# Side-chain substitutions in a minibinder against biotin carboxyl carrier protein

The target is the biotin carboxyl carrier protein of acetyl-CoA carboxylase from Companilactobacillus.

Target sequence: MDLSRVEKLVKMMQEADLSHLEIEDDQGHVVLDKNITVASEKVVEQQTFEKQPSQTPNNSINAPFVGTFYVSEQPDKAPLVKPGDKVKAGQLIGIIEAMKMMNEVKSEVDGTIDKILVSNGDTVEYDQPLFTLKD

Starting binder sequence: SLYMELREVKRNMRLINAVQKKAERMFARDKGGKYSEEFQDRLFMELQEIQQELLKEKIDLKIKIKKANQ

Predicted complex (target, then binder):
């Protein structure tokens, strides 16, 4: 995330009165305040956090965003992928609608789809498994 | 290192998704119309751009790590 985008986000948070954001999870406690610079909490907390992913299958593609999952780009189109399909890193495999916008779900790895764990129109959370891959 | 960069990207993705959830909750409570639809759309567009950039960085780093391990 570059500094210009963060500055723009901070300005928009001030306009929306979102000046205080508090996140607490198994990685620590983060407070984002309208008086904060990007550097203070981010630098300290981010360097220690990669150690406890959720207990998902290691060979899965998880939701990169929260929202409503769809199997295709349009309601009348065939699913983007099916069990047994080969996929490559960066390949479009699903859609998550959030914030009135469509967000692409792309495969993070090369592999073959084993199962699709969610149905068209299901609400999904961040990091929720969506697809399993064969070995 | 590439692993430290990947860890940072995952951390930022978690943060941005938390901001999205808070913004959605705040706008859902806005019965008086304090936030115009134009403002809401603008905020969400900026969040989406950050999310898409982070996802691209995550995928690129995973590819680089896989290539470095060959």
């Amino acid at each position: 995330m570059d500094l210009s985008r963060v500055e723009k986000l901070v300005k928009m948070m001030q306009e929306a009165d979102l000046s205080h954001l508090e996140i607490e999870d198994d990685q620590g406690h983060v407070v984002l305040d309208k008086n904060i610079t990007v550097a203070s909490e981010k630098v300290v907390e981010q360097q220690t956090f990669e150690k406890q992913p959720s207990q998902t299958p290691n060979n899965s593609i998880n939701a990169p965003f929260v929202g409503t999952f769809y199997v295709s780009e349009q309601p009348d189109k065939a699913p983007l992928v099916k069990p047994g399909d080969k996929v490559k890193a960066g390949q479009l495999i699903g859609i998550i609608e959030a914030m009135k916008m469509m967000n692409e779900v792309k495969s993070e790895v090369d592999g073959t789809i084993d199962k699709i764990l969610v149905s068209n129109g299901d609400t999904v959370e961040y990091d929720q498994p969506l697809f399993t891959l064969k070995d | 290192s590439l692993y430290m960069e990947l860890r940072e990207v995952k951390r930022n993705m978690r943060l941005i998704n938390a901001v999205q959830k808070k913004a959605e909750r705040m706008f859902a409570r806005d019965k008086g119309g304090k936030y115009s639809e134009e403002f809401q759309d603008r905020l969400f567009m900026e969040l989406q751009e950050i999310q898409q950039e982070l996802l691209k960085e995550k995928i690129d780093l995973k590819i680089k790590i896989k290539k470095a391990n060959q």

Every structure and binding outcome here is computed, and none is measured.

## Step 1: Gln20Leu

Next to the starting design, our first parent, the Gln20Leu variant is predicted to bind worse. In helix 1, Gln20 hydrogen-bonds to the backbone of target Val66 and rests against target Met99. Leucine cannot form that bond, which may explain the loss, although the variant cannot be placed reliably on the target. Gln20 stays.

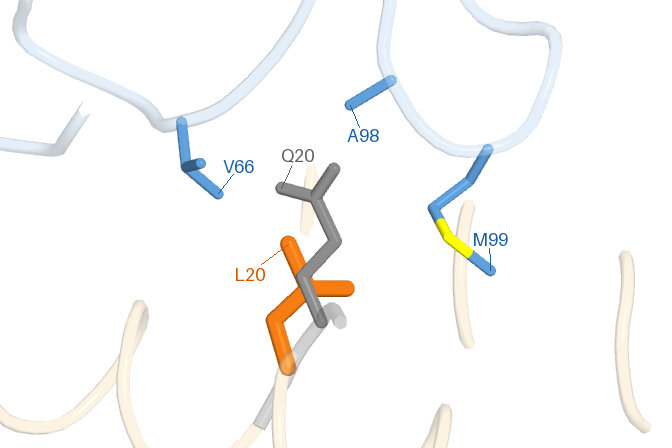
Gln20Leu, with the old side chain gray, the new one orange, and target Val66, Ala98 and Met99 blue. These views use one predicted model apiece and draw its polar contacts as dashes; the description keeps to bonds found in a majority of the models.

## Step 2: Glu46Ile

The likely effect of Glu46Ile, in helix 2, is that binding gets neither stronger nor weaker. Isoleucine keeps glutamate's packing against target Lys8 and Met12 but gives up the salt bridge to Lys8, suggesting that this charge pair is dispensable. The parent is kept.

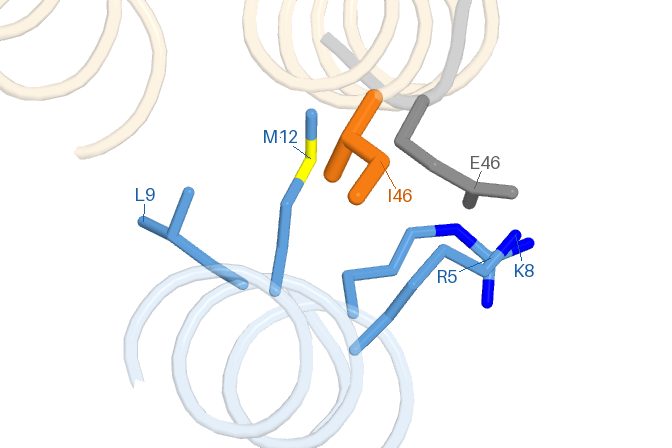
Glu46Ile with target Arg5, Lys8, Leu9 and Met12.

## Step 3: Glu8Lys

The Glu8Lys form of the binder is expected to grip about as tightly as the parent. Neither side chain makes lasting contact from this helix 1 position. The binder shifts, bringing its Glu24 against target Met99 and breaking its salt bridges to target Lys100. The substitution is set aside.

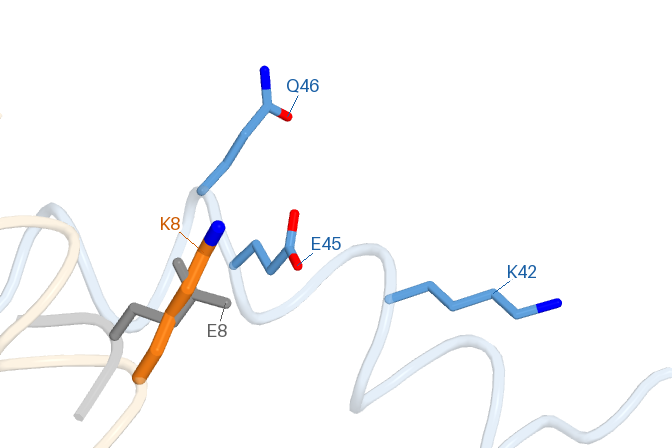
Glu8Lys with target Lys42, Glu45 and Gln46.

## Step 4: Lys22Arg

Compared with the parent, Lys22Arg is predicted to bind about equally well. Lysine, in helix 1, only grazes target Leu18 and His20, whereas arginine lies against target Leu18 and Leu21 and hydrogen-bonds to the His20 backbone. Losing the salt bridge from binder Asp41 to target Lys100 may offset this. Lys22 stays.

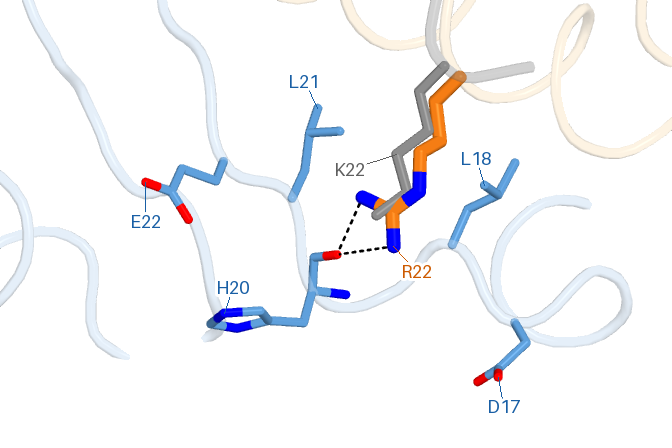
Lys22Arg with target Leu18, His20 and Leu21.

## Step 5: Gln51Phe

With Gln51Phe, computed binding gets much weaker. Gln51, in helix 2, sits against Phe65 in a target loop. The variant has no dependable bound structure, so we can only infer that a bulky, rigid ring fits poorly here. It is dropped.

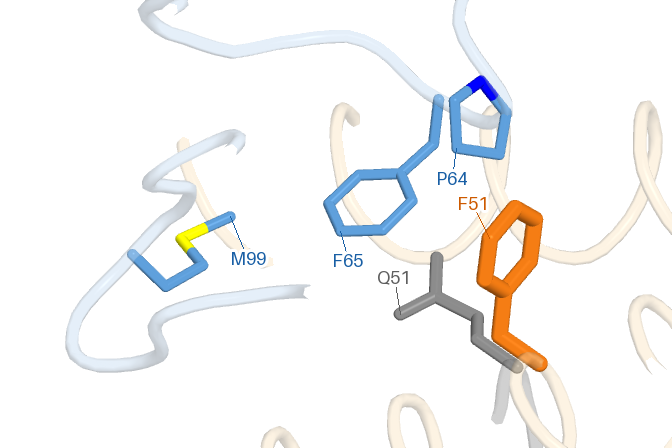
Gln51Phe with target Pro64, Phe65 and Met99.

## Step 6: Met26Leu

The Met26Leu form holds the target about as tightly in the model. Methionine reaches from helix 1 to target Ala16 and Leu18, while the shorter leucine finds no stable partner as the binder shifts. Those hydrophobic contacts seem to add little. The parent stands.

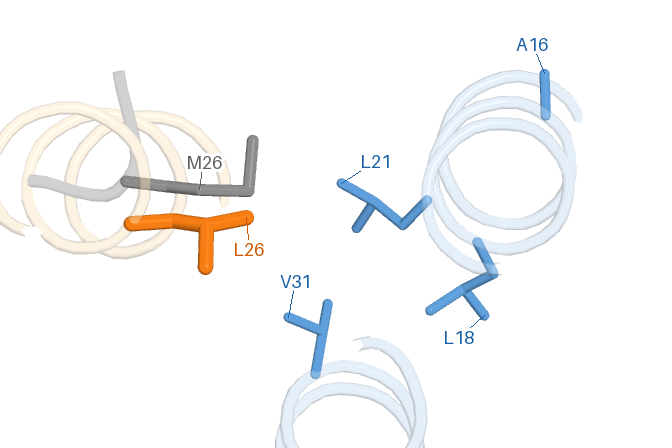
Met26Leu with target Ala16, Leu18 and Leu21.

## Step 7: Lys22Phe

Beside the parent, the Lys22Phe variant is expected to bind similarly. The ring settles against target Leu18 and Leu21, replacing lysine's glancing contacts. Although it suits these nonpolar neighbours, it brings no evident benefit and is not retained.

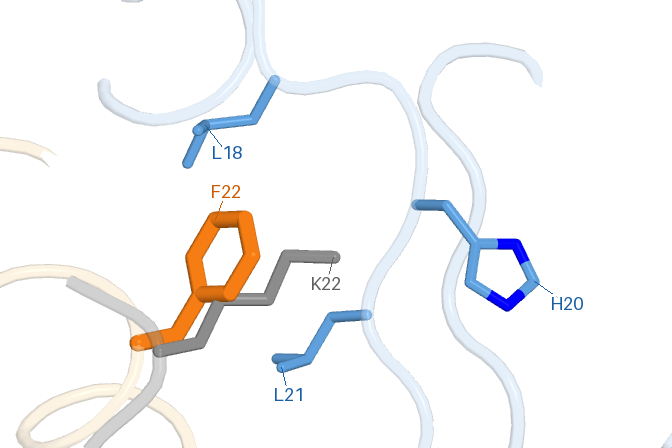
Lys22Phe with target Leu18, His20 and Leu21.

## Step 8: Gln51Arg

The predicted effect of Gln51Arg is far weaker binding. No reliable placement shows what becomes of the contact with target Phe65. Arginine and phenylalanine differ chemically but are both larger than glutamine, which suggests limited room. Gln51 stays.

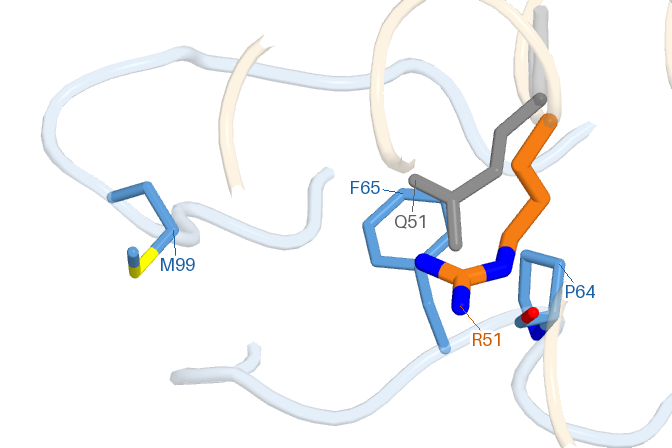
Gln51Arg with target Pro64, Phe65 and Met99.

## Step 9: Leu47Ile

The Leu47Ile form is predicted to grip the target far more tightly. Leucine, in helix 2, touches target Leu9 and Met99, and isoleucine keeps only Met99. The binder shifts, and the backbone of its Lys10 gains a hydrogen bond to target Tyr126. Isoleucine branches closer to the backbone and may let the helices seat better, though the contacts alone hardly explain so large a gain. This variant becomes the parent.

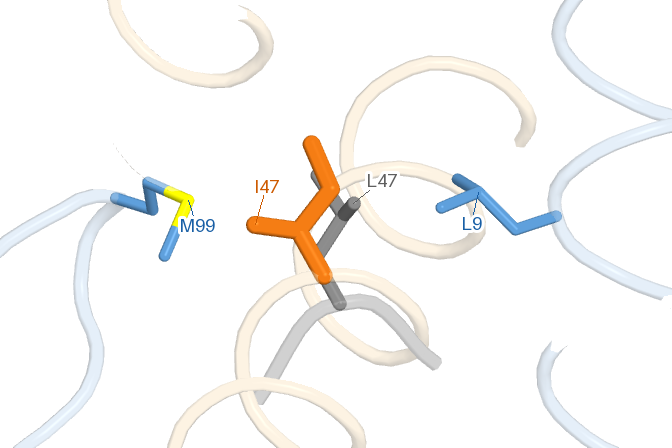
Leu47Ile with target Leu9 and Met99.

## Step 10: Phe44Ile

Next to the new parent, Phe44Ile binds worse in the model. Phenylalanine, in helix 2, meets target Met99, and isoleucine meets Met101 as well. However, the binder moves: its Glu24 reaches target Met99, but its Glu37 loses the salt bridge to target Lys100 and its Glu49 leaves target Arg5. The rearrangement may cost more than the added packing returns. The parent is kept.

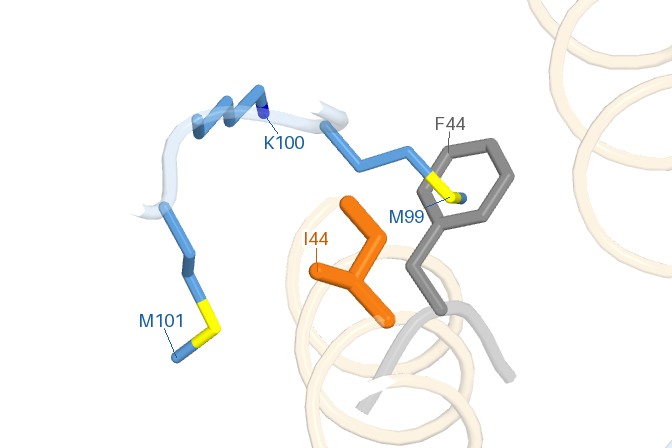
Phe44Ile with target Met99, Lys100 and Met101.

## Step 11: Lys22Arg

On the Ile47 parent, Lys22Arg is expected to leave binding much the same. Lysine now only brushes target Gln27, and arginine has no persistent contact, so little seems at stake. Lys22 stays.

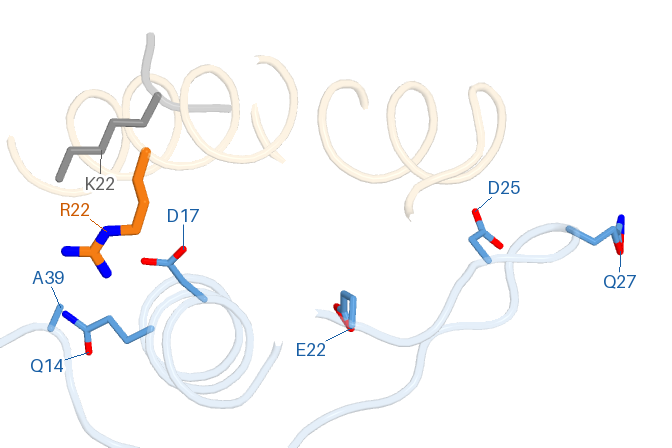
Lys22Arg with target Glu22, Asp25 and Gln27.

## Step 12: Lys10Glu

The Lys10Glu form has a tighter predicted grip. This helix 1 position hydrogen-bonds to target Tyr126 through its backbone with either side chain. As the binder shifts, some contacts disappear, including the bond from its Tyr35 to the backbone of target Ala16. Contacts therefore do not explain the gain, though a negative charge may better suit the binder's lysine- and arginine-rich helix. Glu10 is carried forward.

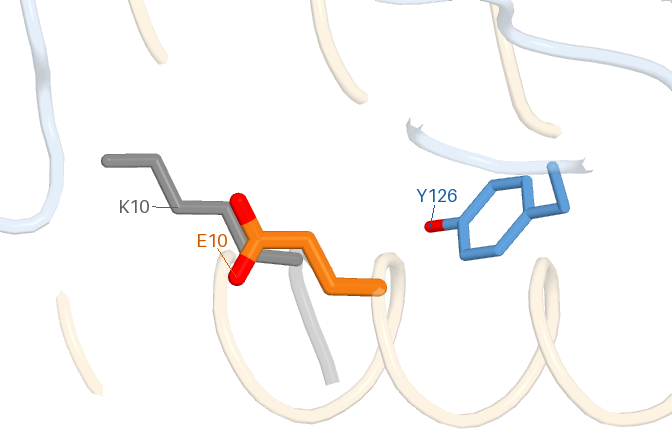
Lys10Glu with target Tyr126.

## Step 13: Gln48Ala

Relative to the parent, Gln48Ala is modelled as binding about equally well. From helix 2, glutamine contacts target Met101 and hydrogen-bonds to target Asn103 and the Met102 backbone. Alanine keeps only Met101. New packing elsewhere, such as binder Arg42 against target Met12, may compensate. The parent is unchanged.

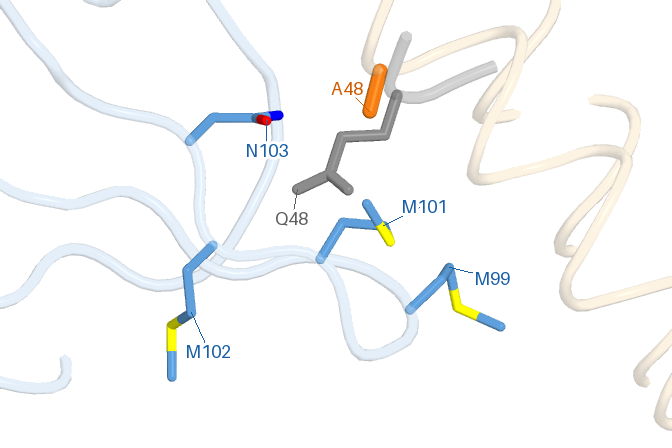
Gln48Ala with target Met99, Met101, Met102 and Asn103.

## Step 14: Phe44Ala

The computed effect of Phe44Ala is stronger binding. Alanine still touches target Met99, and the binder shifts so that its Glu24 and Phe27 reach that methionine while its Ile47 lets go. Binder Met26 also gains target Leu21. A small side chain may allow a fit around Met99 that neither phenylalanine nor isoleucine permits. Ala44 joins the parent.

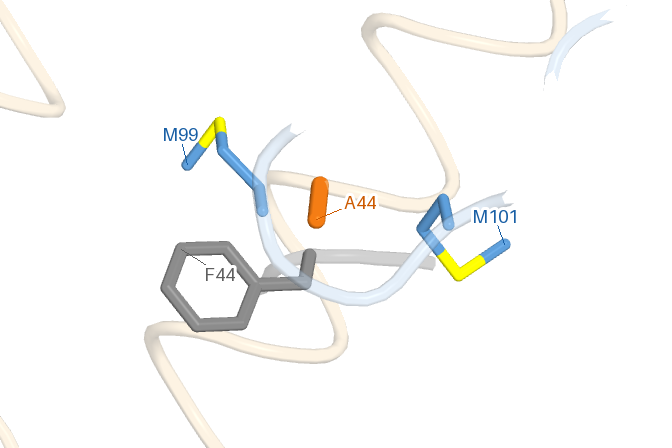
Phe44Ala with target Met99 and Met101.

## Step 15: Leu55Arg

The Leu55Arg form is expected to grip far less tightly. Leucine, in helix 2, covers target Pro64 and Phe65, while arginine retains only Pro64. Among other losses, binder Asn17 no longer hydrogen-bonds to the Pro64 backbone. A long, charged side chain probably disrupts this nonpolar patch. Leu55 stays.

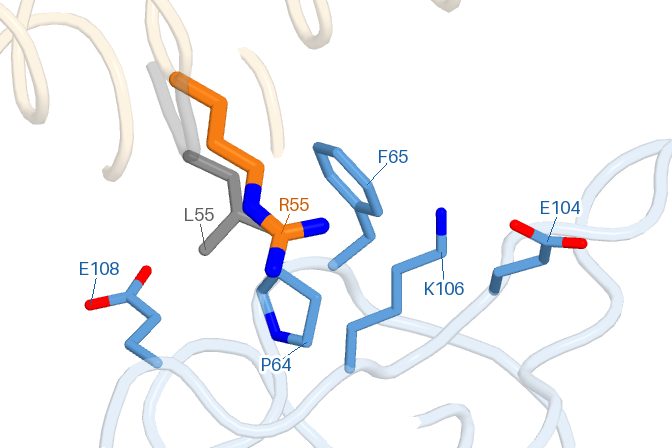
Leu55Arg with target Pro64, Phe65 and Glu108.

## Step 16: Glu49Tyr

Against the parent, Glu49Tyr is predicted to bind about as well. Glutamate has no consistent partner at this helix 2 position. Tyrosine leans on target Arg5, but binder Glu53 loses its salt bridge to that arginine, perhaps an even trade. The substitution is not adopted.

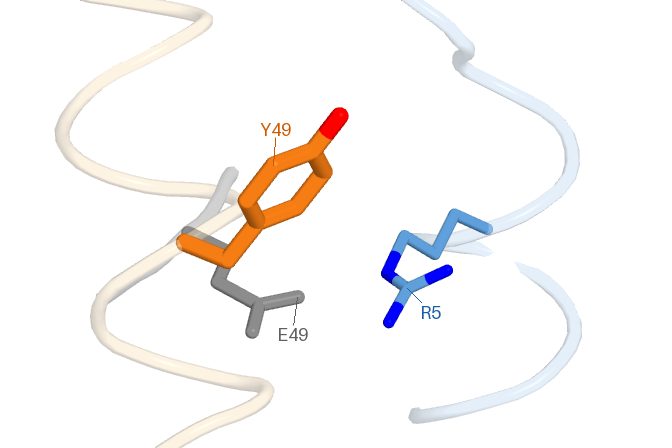
Glu49Tyr with target Arg5.

## Step 17: Tyr35Phe

With Tyr35Phe, in the loop between the helices, modelled binding is essentially unchanged. Tyrosine touches target Ala16 and Leu18, and phenylalanine keeps Ala16 alone. The hydroxyl group appears unnecessary, and the parent stands.

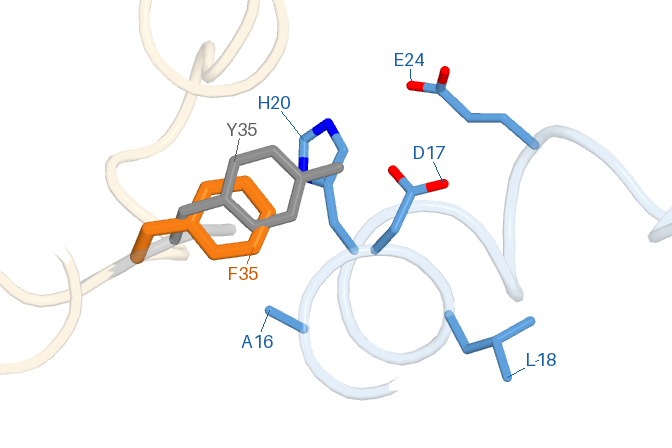
Tyr35Phe with target Ala16, Asp17 and Leu18.

## Step 18: Leu43Phe

The Leu43Phe form is predicted to hold on about as tightly. This helix 2 position exchanges target Met13 for target Leu9 and Met12, so that hydrophobic helix face seems to accept either side chain. Leu43 stays.

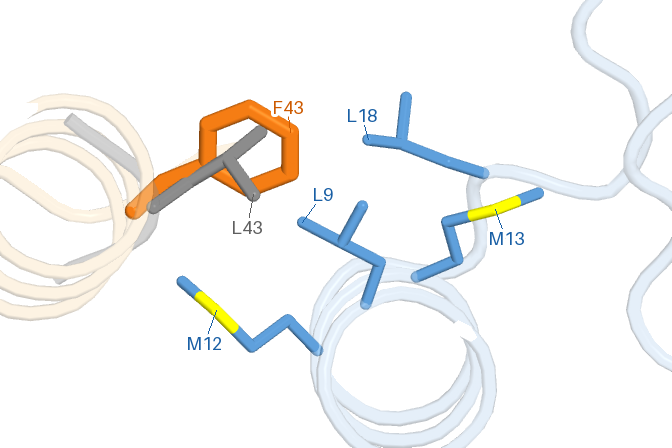
Leu43Phe with target Leu9, Met12 and Met13.

## What the predictions favor

The best design of the series is Lys10Glu/Phe44Ala/Leu47Ile, predicted to bind far better than the start through a confidently modelled interface.

Final binder sequence: SLYMELREVERNMRLINAVQKKAERMFARDKGGKYSEEFQDRLAMEIQEIQQELLKEKIDLKIKIKKANQ

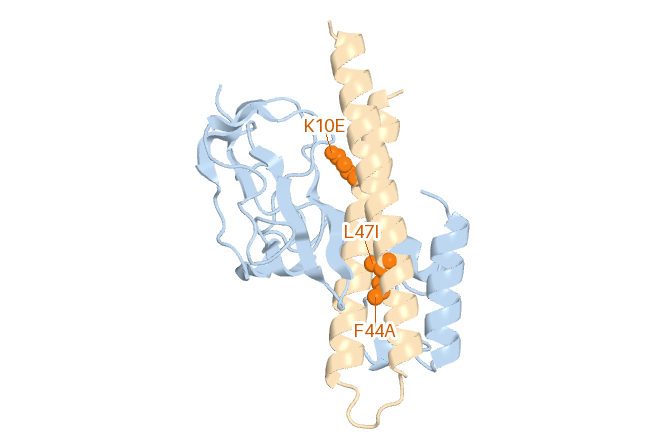
The final complex, with the target pale blue, the binder pale orange and the Lys10Glu/Phe44Ala/Leu47Ile side chains as orange spheres.

The predictions favor a binder that preserves its fit to target Pro64, Phe65 and Val66. Binder Asn17 and Gln20 offer amides to the backbone there, Gln51 supplies a medium-sized polar side chain, and Leu55 provides hydrophobic cover. Near target Met99, the preference is for a small alanine at binder position 44 and isoleucine over leucine at 47. Glutamate is favored over lysine at 10, for less clear reasons.

Binder positions 8, 22, 26, 35, 43, 46, 48 and 49 tolerate the substitutions tried, and extra contacts there bring no predicted gain. The choices to avoid are leucine at 20, isoleucine at 44 and, above all, a larger side chain at 51 or arginine at 55.